# Fitting a minibinder to a deazaflavin-dependent oxidoreductase

A valine sits midway along a surface helix of the target, a nitroreductase family deazaflavin-dependent oxidoreductase from Actinomycetota. Small and nonpolar residues surround it, with acidic side chains at the edges of the site.

Target sequence: MNDQELDREEFCYVTTVGRRTGKPHTIEIWFAAHNNTLYILAGGGERADFVQNIVADPSAVVKIGEHAYRGVGRMVTEPDEAAIARVLIPTKYAHREDGLEEWAQTALPVAIDIKSQ

Starting binder, 92 residues: NEAEEAIKKLKELIKDLNNLQAALLLAYYFKNSKDKELKKKLLKLIFKIIEDEKNPDFAKKIYKYVSRQIKKDLDDEDLEKLEELYEKIAKQ

A model of the two together, with the target as the first chain:
């Protein structure tokens, strides 16, 4: 599926491996798709469980609509990539909320690289 | 020169973005650059994106989001240009 088809869905469901339990940990969260990467802005920052799980084990499964994708999660550290993530999320969800641009500057950008096959 | 090279790279970054995303990304670099030549080039691109947008409601949306990000950093001349741009969009 291309970025536009993925972005029709309001939420994705990200499953990470619990860093302490080894059990699946699933969250519902906003995302934006760009060039086979899913971007997420974590409002809870580095303390969010799914972020810490990704740091410990980058394996992730992302459900978007009826499709599931295997992916590799990572923190976004490259400044240009972070800037893209901080633009994509507020623009995708601008119809729901105003003022997301300021929130996007404080939230933590996380990327999940997915396989397109 | 450095400003021209930066613009070339930014044009590549925005080519797969819609006009709102592109304008906001350029606004981010405008705010965070200390290079006056680059800032002028960025502002020209931002205004062109808004002027060239064919959907009037989308143009007003781009204007709203972008002006909130850059207005404090504009000199008087560029602030006048921004206000003139709003008048053009509002009349469509």
């Amino acid at each position: 599926m291309n970025d536009q088809e993925l972005d029709r869905e309001e939420f994705c469901y990200v499953t990470t491996v619990g860093r302490r339990t080894g059990k699946p940990h699933t969250i519902e969260i906003w995302f934006a798709a760009h060039n086979n990467t899913l971007y997420i802005l974590a409002g809870g920052g580095e303390r969010a469980d799914f972020v810490q799980n990704i740091v410990a084990d980058p394996s992730a499964v992302v459900k978007i609509g009826e499709h599931a994708y295997r992916g590799v999660g990572r923190m976004v550290t490259e400044p240009d990539e972070a800037a893209i993530a901080r633009v994509l999320i507020p623009t995708k969800y601008a119809h729901r909320e105003d003022g997301l641009e300021e929130w996007a500057q404080t939230a933590l950008p996380v990327a999940i690289d997915i396989k397109s096959q | 020169n450095e400003a021209e090279e930066a613009i070339k790279k930014l044009k590549e970054l925005i080519k797969d973005l819609n006009n709102l995303q592109a304008a906001l990304l350029l606004a981010y670099y405008f705010k965070n650059s200390k290079d006056k030549e680059l800032k002028k080039k960025l502002l020209k691109l931002i205004f062109k994106i808004i002027e060239d947008e064919k959907n009037p409601d989308f143009a007003k949306k781009i204007y709203k989001y972008v002006s909130r990000q850059i207005k404090k950093d504009l000199d008087d001349e560029d602030l006048e240009k921004l206000e003139e741009l709003y008048e053009k969009i509002a009349k469509q």

All structures and binding outcomes here come from computational prediction, and none was measured. Each candidate carries replacements in the binder and is compared with the baseline, the best design so far.

## D to T at position 16, L to I at position 25, Y to N at position 29

The binder's loop residue D16 grazes target H34 and N35. On helix 2, L25 rests against target A83, I84 and V87, while Y29 hydrogen-bonds to target D80. Predicted binding is much weaker. No reliable pose emerges, and no single replacement can be blamed.

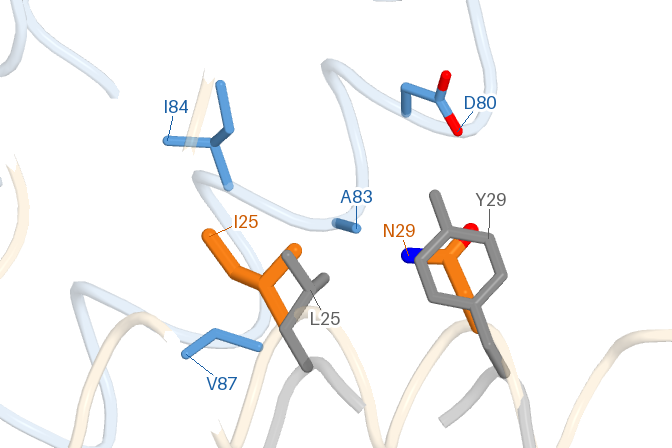
L to I at position 25 and Y to N at position 29 near target D80, A83, I84 and V87, with old side chains gray, new ones orange and target residues blue. These views use one predicted model apiece and draw its polar contacts as dashes; the description keeps to bonds found in a majority of the models.

## R to L at position 68

R68, on binder helix 4, forms a salt bridge with target E101. The candidate ranks worse. Its placement is uncertain, but leucine has no charge to offer the glutamate.

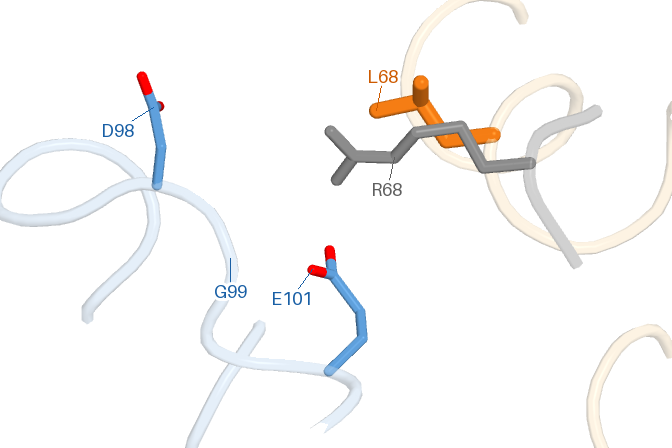
R to L at position 68, near target D98, G99 and E101.

## L to V at position 17

Binder L17, in the loop, brushes target H34 and L88. Predicted binding falls sharply, with no dependable pose. Such light contacts do not readily explain the loss.

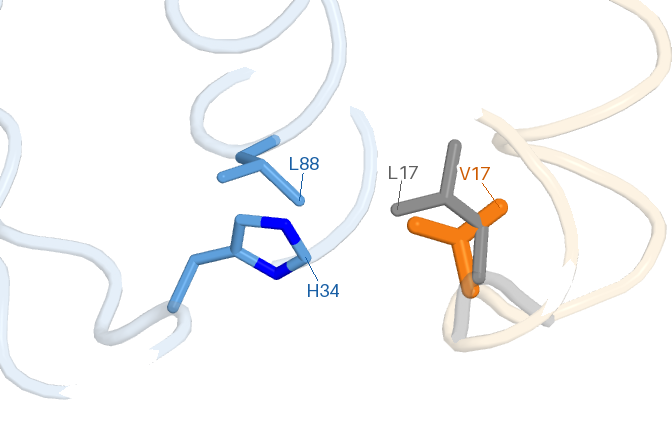
L to V at position 17, laid onto the earlier pose, near target H34 and L88.

## Q to M at position 21

Q21, on binder helix 2, lies against target L88 and T91. This candidate ranks far worse and cannot be placed reliably. Methionine has similar reach, so the missing polar amide may matter.

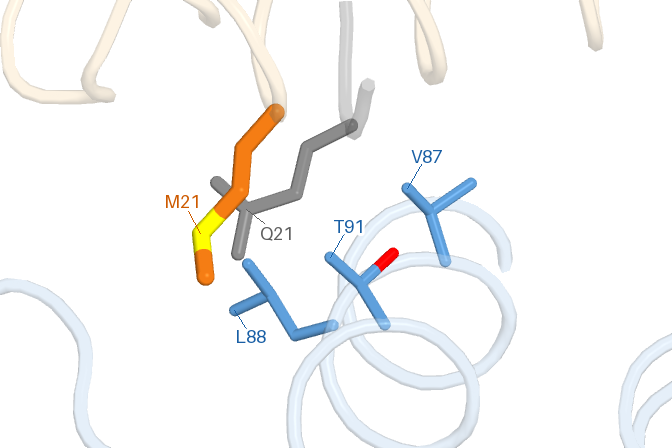
Q to M at position 21, near target V87, L88 and T91.

## L to F at position 13, Q to D at position 21, Q to L at position 69

L13, on binder helix 1, leans on target D80, Q21 meets target L88 and T91, and Q69 just reaches target E101. Together the replacements make predicted binding much weaker. The pose is unresolved, though aspartate seems a poor neighbor for the nonpolar L88.

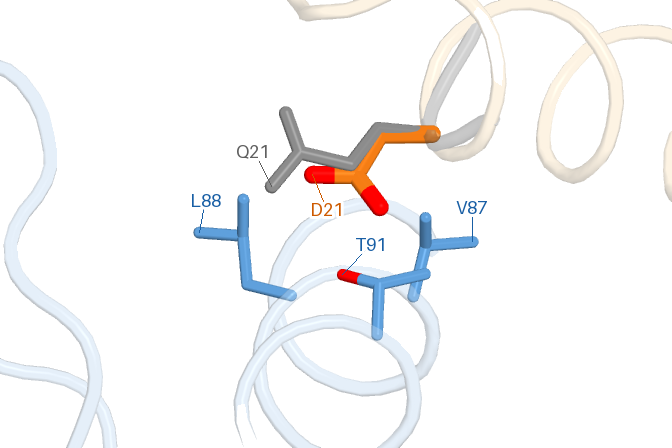
Q to D at position 21, laid onto the earlier pose, near target V87, L88 and T91.

## R to Q at position 68

Binder R68 pairs with target E101. With glutamine, predicted binding is weaker and the pose uncertain. Polarity alone apparently cannot stand in for a positive charge.

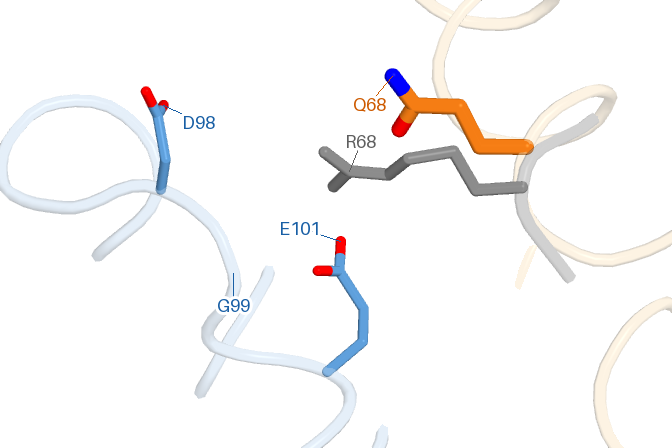
R to Q at position 68, near target D98, G99 and E101.

## Y to A at position 29, K to R at position 64, R to L at position 68

Binder Y29 and R68 engage target D80 and E101 respectively, while K64 has no lasting contact. The combination ranks far worse, without a trustworthy pose. It fares worse than leucine at 68 alone, perhaps because both acidic residues now lose a partner.

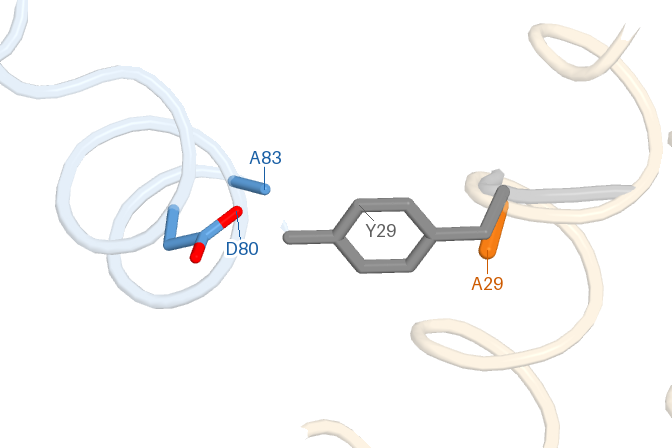
Y to A at position 29, laid onto the earlier pose, near target D80 and A83.

## D to E at position 16, L to E at position 24, K to R at position 64

Binder D16 skims target H34 and N35, L24 sits on target V87, and K64 has no regular partner. Predicted binding is weaker. E16 hydrogen-bonds to target N35, and R64 stays unengaged. Binder Y28 gains target V87 as L25 loses target I84. E24 lies near target E101, and repulsion between them may outweigh the gains.

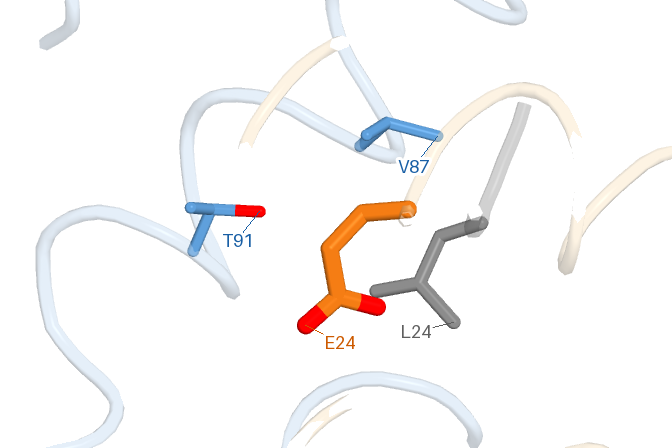
L to E at position 24, near target V87 and T91.

## D to W at position 16, L to Q at position 20, Y to W at position 28

Binder D16 lightly meets target H34 and N35, L20 rests on target T91, and Y28 covers target A83. The ranking drops steeply, and no clear pose remains. Two bulky rings may crowd the interface, but the three effects cannot be separated.

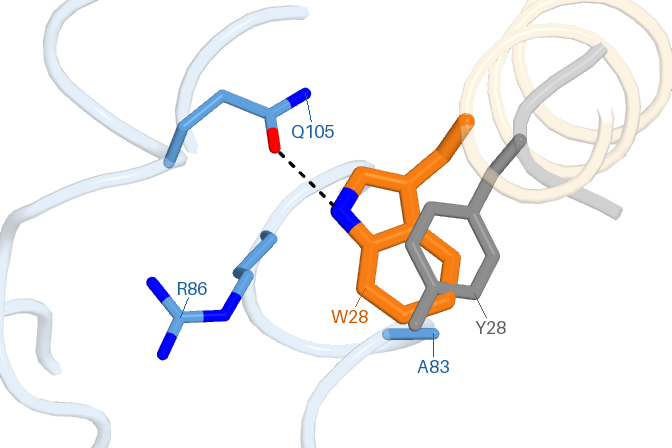
Y to W at position 28, near target A83, R86 and Q105.

## R to A at position 68

Binder R68 supplies the salt bridge to target E101. Alanine ranks far worse and leaves the pose in doubt. It gives up length as well as charge, which may be why it costs more than leucine or glutamine.

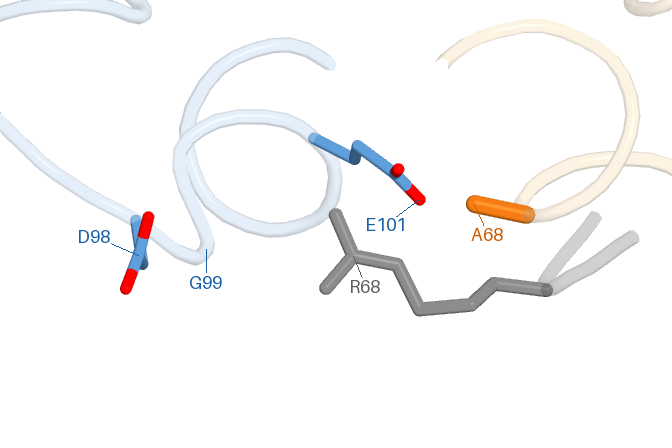
R to A at position 68, near target D98, G99 and E101.

## L to A at position 25

Binder L25 spans target A83, I84 and V87. Predicted binding is much weaker, with no convincing pose. A methyl group probably cannot cover this nonpolar patch.

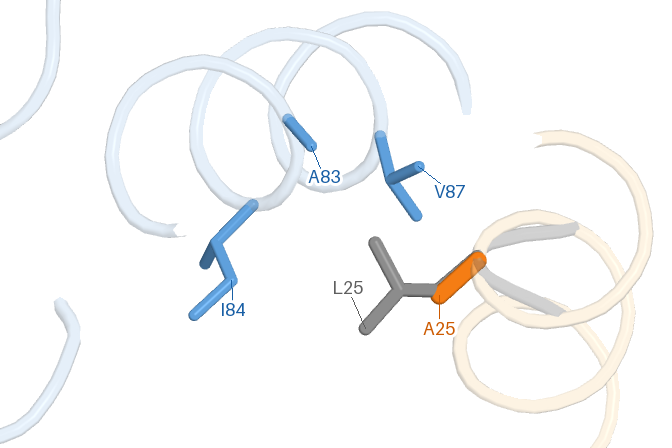
L to A at position 25, laid onto the earlier pose, near target A83, I84 and V87.

## L to N at position 24

Binder L24 lies against target V87. Predicted binding is much stronger, and this candidate becomes the baseline. N24 hydrogen-bonds to target T91. Binder Y28 now reaches target V87 and L17 settles against target L88, although L25 loses target I84. The compact, neutral amide likely suits the threonine hydroxyl while Y28 keeps the valine covered.

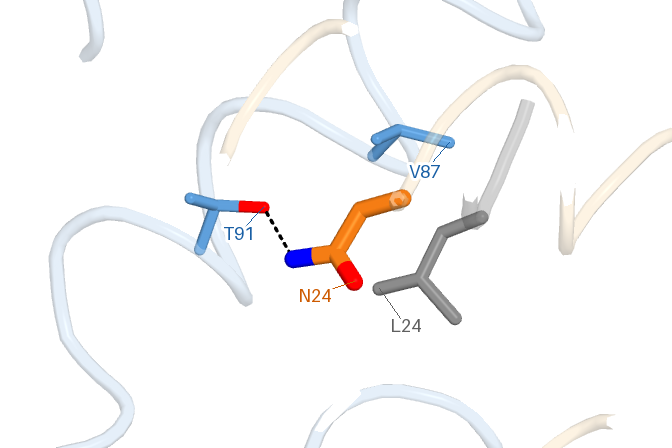
L to N at position 24, near target V87 and T91.

## Q to L at position 21

In the new baseline, binder Q21 contacts target L88. Leucine ranks worse. It touches target L88 and T91, while binder Y28 gains target R86 and Q69 gains target E101. However, binder D16 loses a hydrogen bond to target N35, and L17 leaves L88. As with methionine, removing the amide seems costly, here perhaps by shifting the loop.

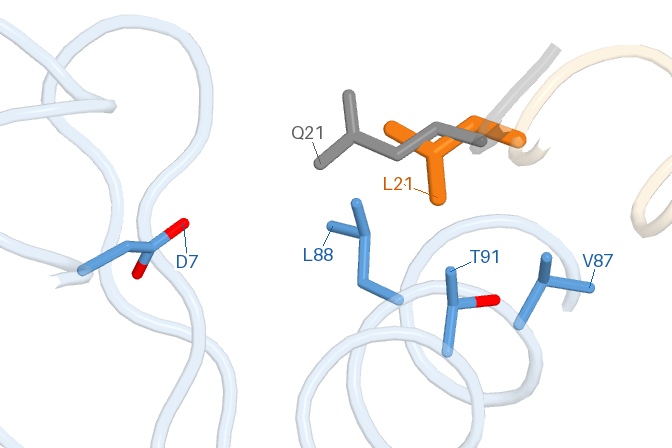
Q to L at position 21, near target V87, L88 and T91.

## N to Y at position 24

Binder N24 hydrogen-bonds to target T91. Tyrosine makes predicted binding much weaker. The ring lies across target V87, P90 and T91, and binder Q69 gains target E101, but the hydrogen bond is gone. Binder D16, L17 and Y28 also lose target N35, L88 and V87 respectively, suggesting that the ring displaces its neighbors.

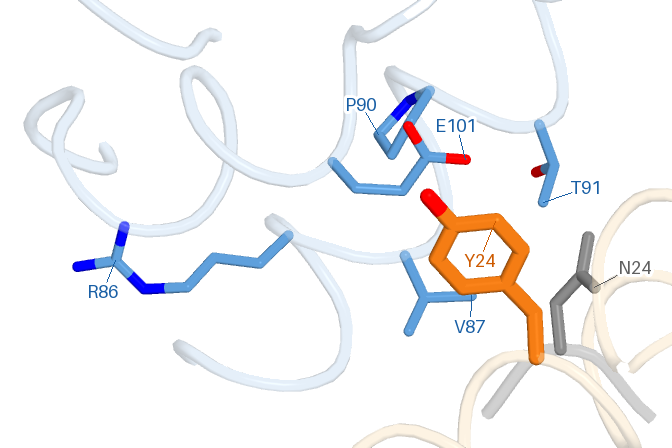
N to Y at position 24, near target V87, P90 and T91.

## L to R at position 17

Binder L17 now nestles against target H34 and L88. The candidate ranks far worse and has no reliable pose. A long, charged side chain probably fits poorly beside L88.

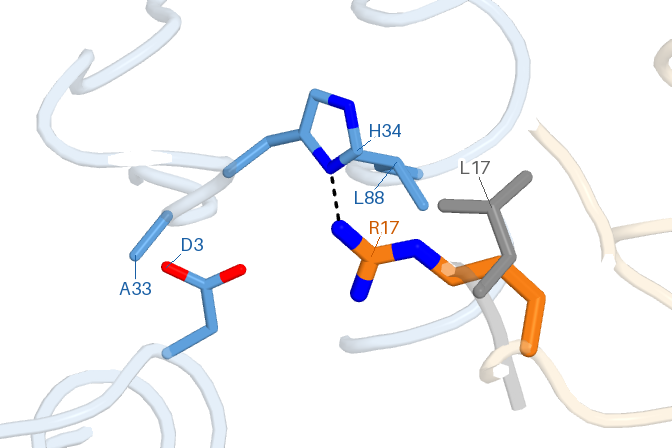
L to R at position 17, near target H34 and L88.

## N to L at position 24, L to Y at position 25, Q to N at position 69

Binder N24 bonds to target T91, L25 covers target A83 and V87, and Q69 grazes target E101. Predicted binding weakens greatly, and the pose is unresolved. Undoing the asparagine gain likely contributes, and tyrosine may add crowding.

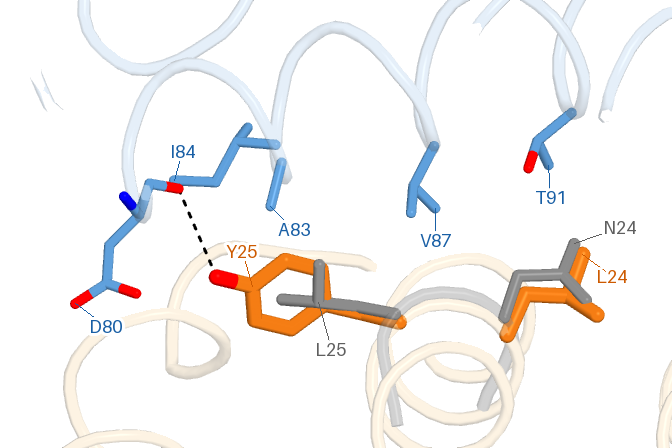
L to Y at position 25 and N to L at position 24, near target A83, I84, V87 and T91.

## L to V at position 17, with N24 present

Binder L17 touches target H34 and L88 more fully than at the start. Valine again ranks worse, though less severely. It only brushes H34, while binder L13 loses target D80 and D16 its bond to target N35. Valine may be too short to seat the loop.

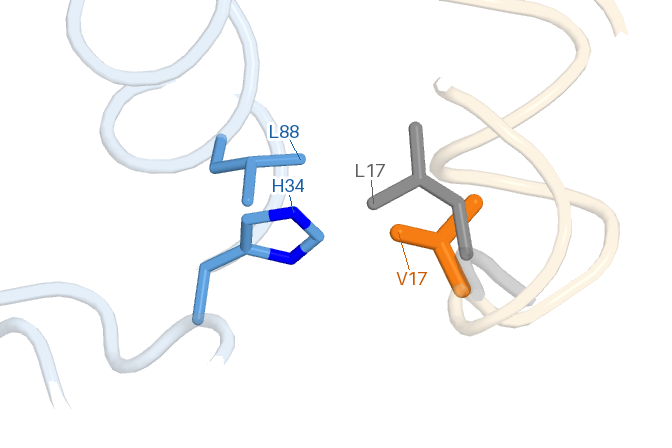
L to V at position 17, near target H34 and L88.

## K to R at position 9, Y to Q at position 65, Q to W at position 69

Binder K9 forms a salt bridge with target D80, Y65 rests on target A94, and Q69 hardly reaches target E101. Predicted binding is stronger, so all three replacements join N24 in the baseline.

R9 and Q65 keep their predecessors' partners, while W69 spreads over target V87, P90 and E101. Binder Y28 gains target R86, K31 pairs with target E102, and R68 hydrogen-bonds to the backbone of target A94. Binder L17 loses target L88. The broad indole ring plausibly helps by covering nonpolar surface, but no candidate tests it alone.

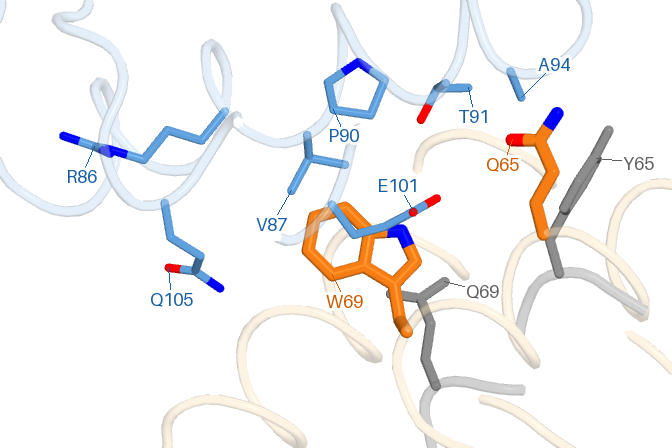
Q to W at position 69 and Y to Q at position 65, near target V87, P90, A94 and E101.

## L to I at position 17

Binder L17 now contacts only target H34. The ranking is essentially unchanged, and the baseline keeps leucine. I17 just skims H34. Isoleucine preserves leucine's size and nonpolar character, which may suffice here.

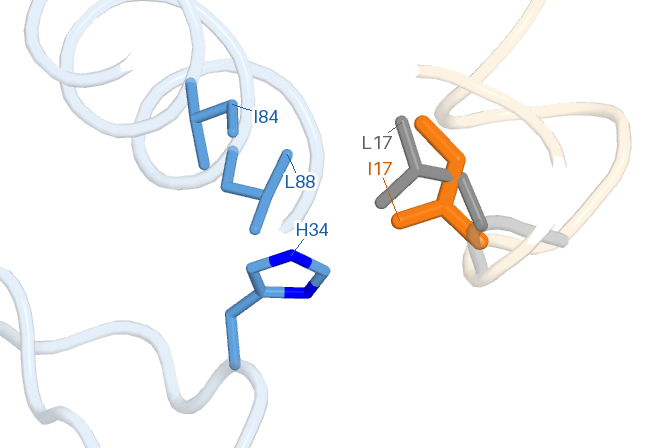
L to I at position 17, near target H34, I84 and L88.

## What this target wants from a binder

The best design carries R9, N24, Q65 and W69. It ranks far better than the start, and its interface is predicted with confidence.

Final sequence: NEAEEAIKRLKELIKDLNNLQAANLLAYYFKNSKDKELKKKLLKLIFKIIEDEKNPDFAKKIYKQVSRWIKKDLDDEDLEKLEELYEKIAKQ

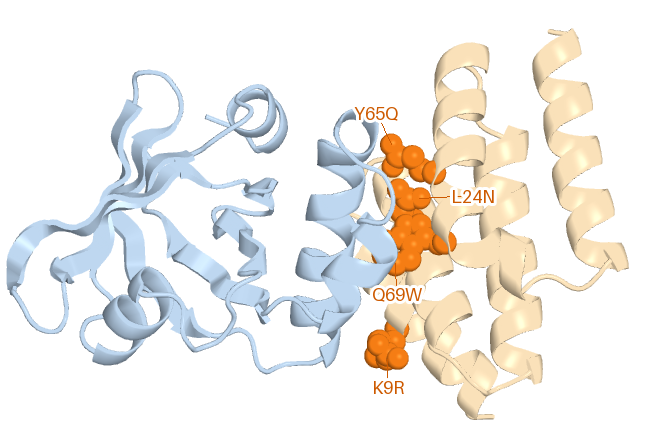
The final complex, with the target pale blue, the binder pale orange and changed side chains as orange spheres.

The predictions favor nonpolar cover for the target's central helix. Binder L25 and Y28 share target A83 and V87, L13 and L25 reach target I84, and W69 extends onto target P90. Within this patch, they favor neutral amides: a compact asparagine at binder position 24 to bond with target T91, and glutamine at 21 beside target L88. In the binder loop, position 17 suits leucine or isoleucine, while D16 bonds to target N35.

At the acidic rim, the modelled partners are positive charges and hydrogen-bond donors. Binder R9 and Y29 meet target D80, and K31 meets target E102. R68, better than every substitute tried, ends up paired with target D98 while lying against E101.

The predictions argue against removing that arginine, shrinking L25, making position 21 nonpolar, or putting valine or arginine at 17. At position 24, avoid a bulky ring and, less certainly, a negative charge.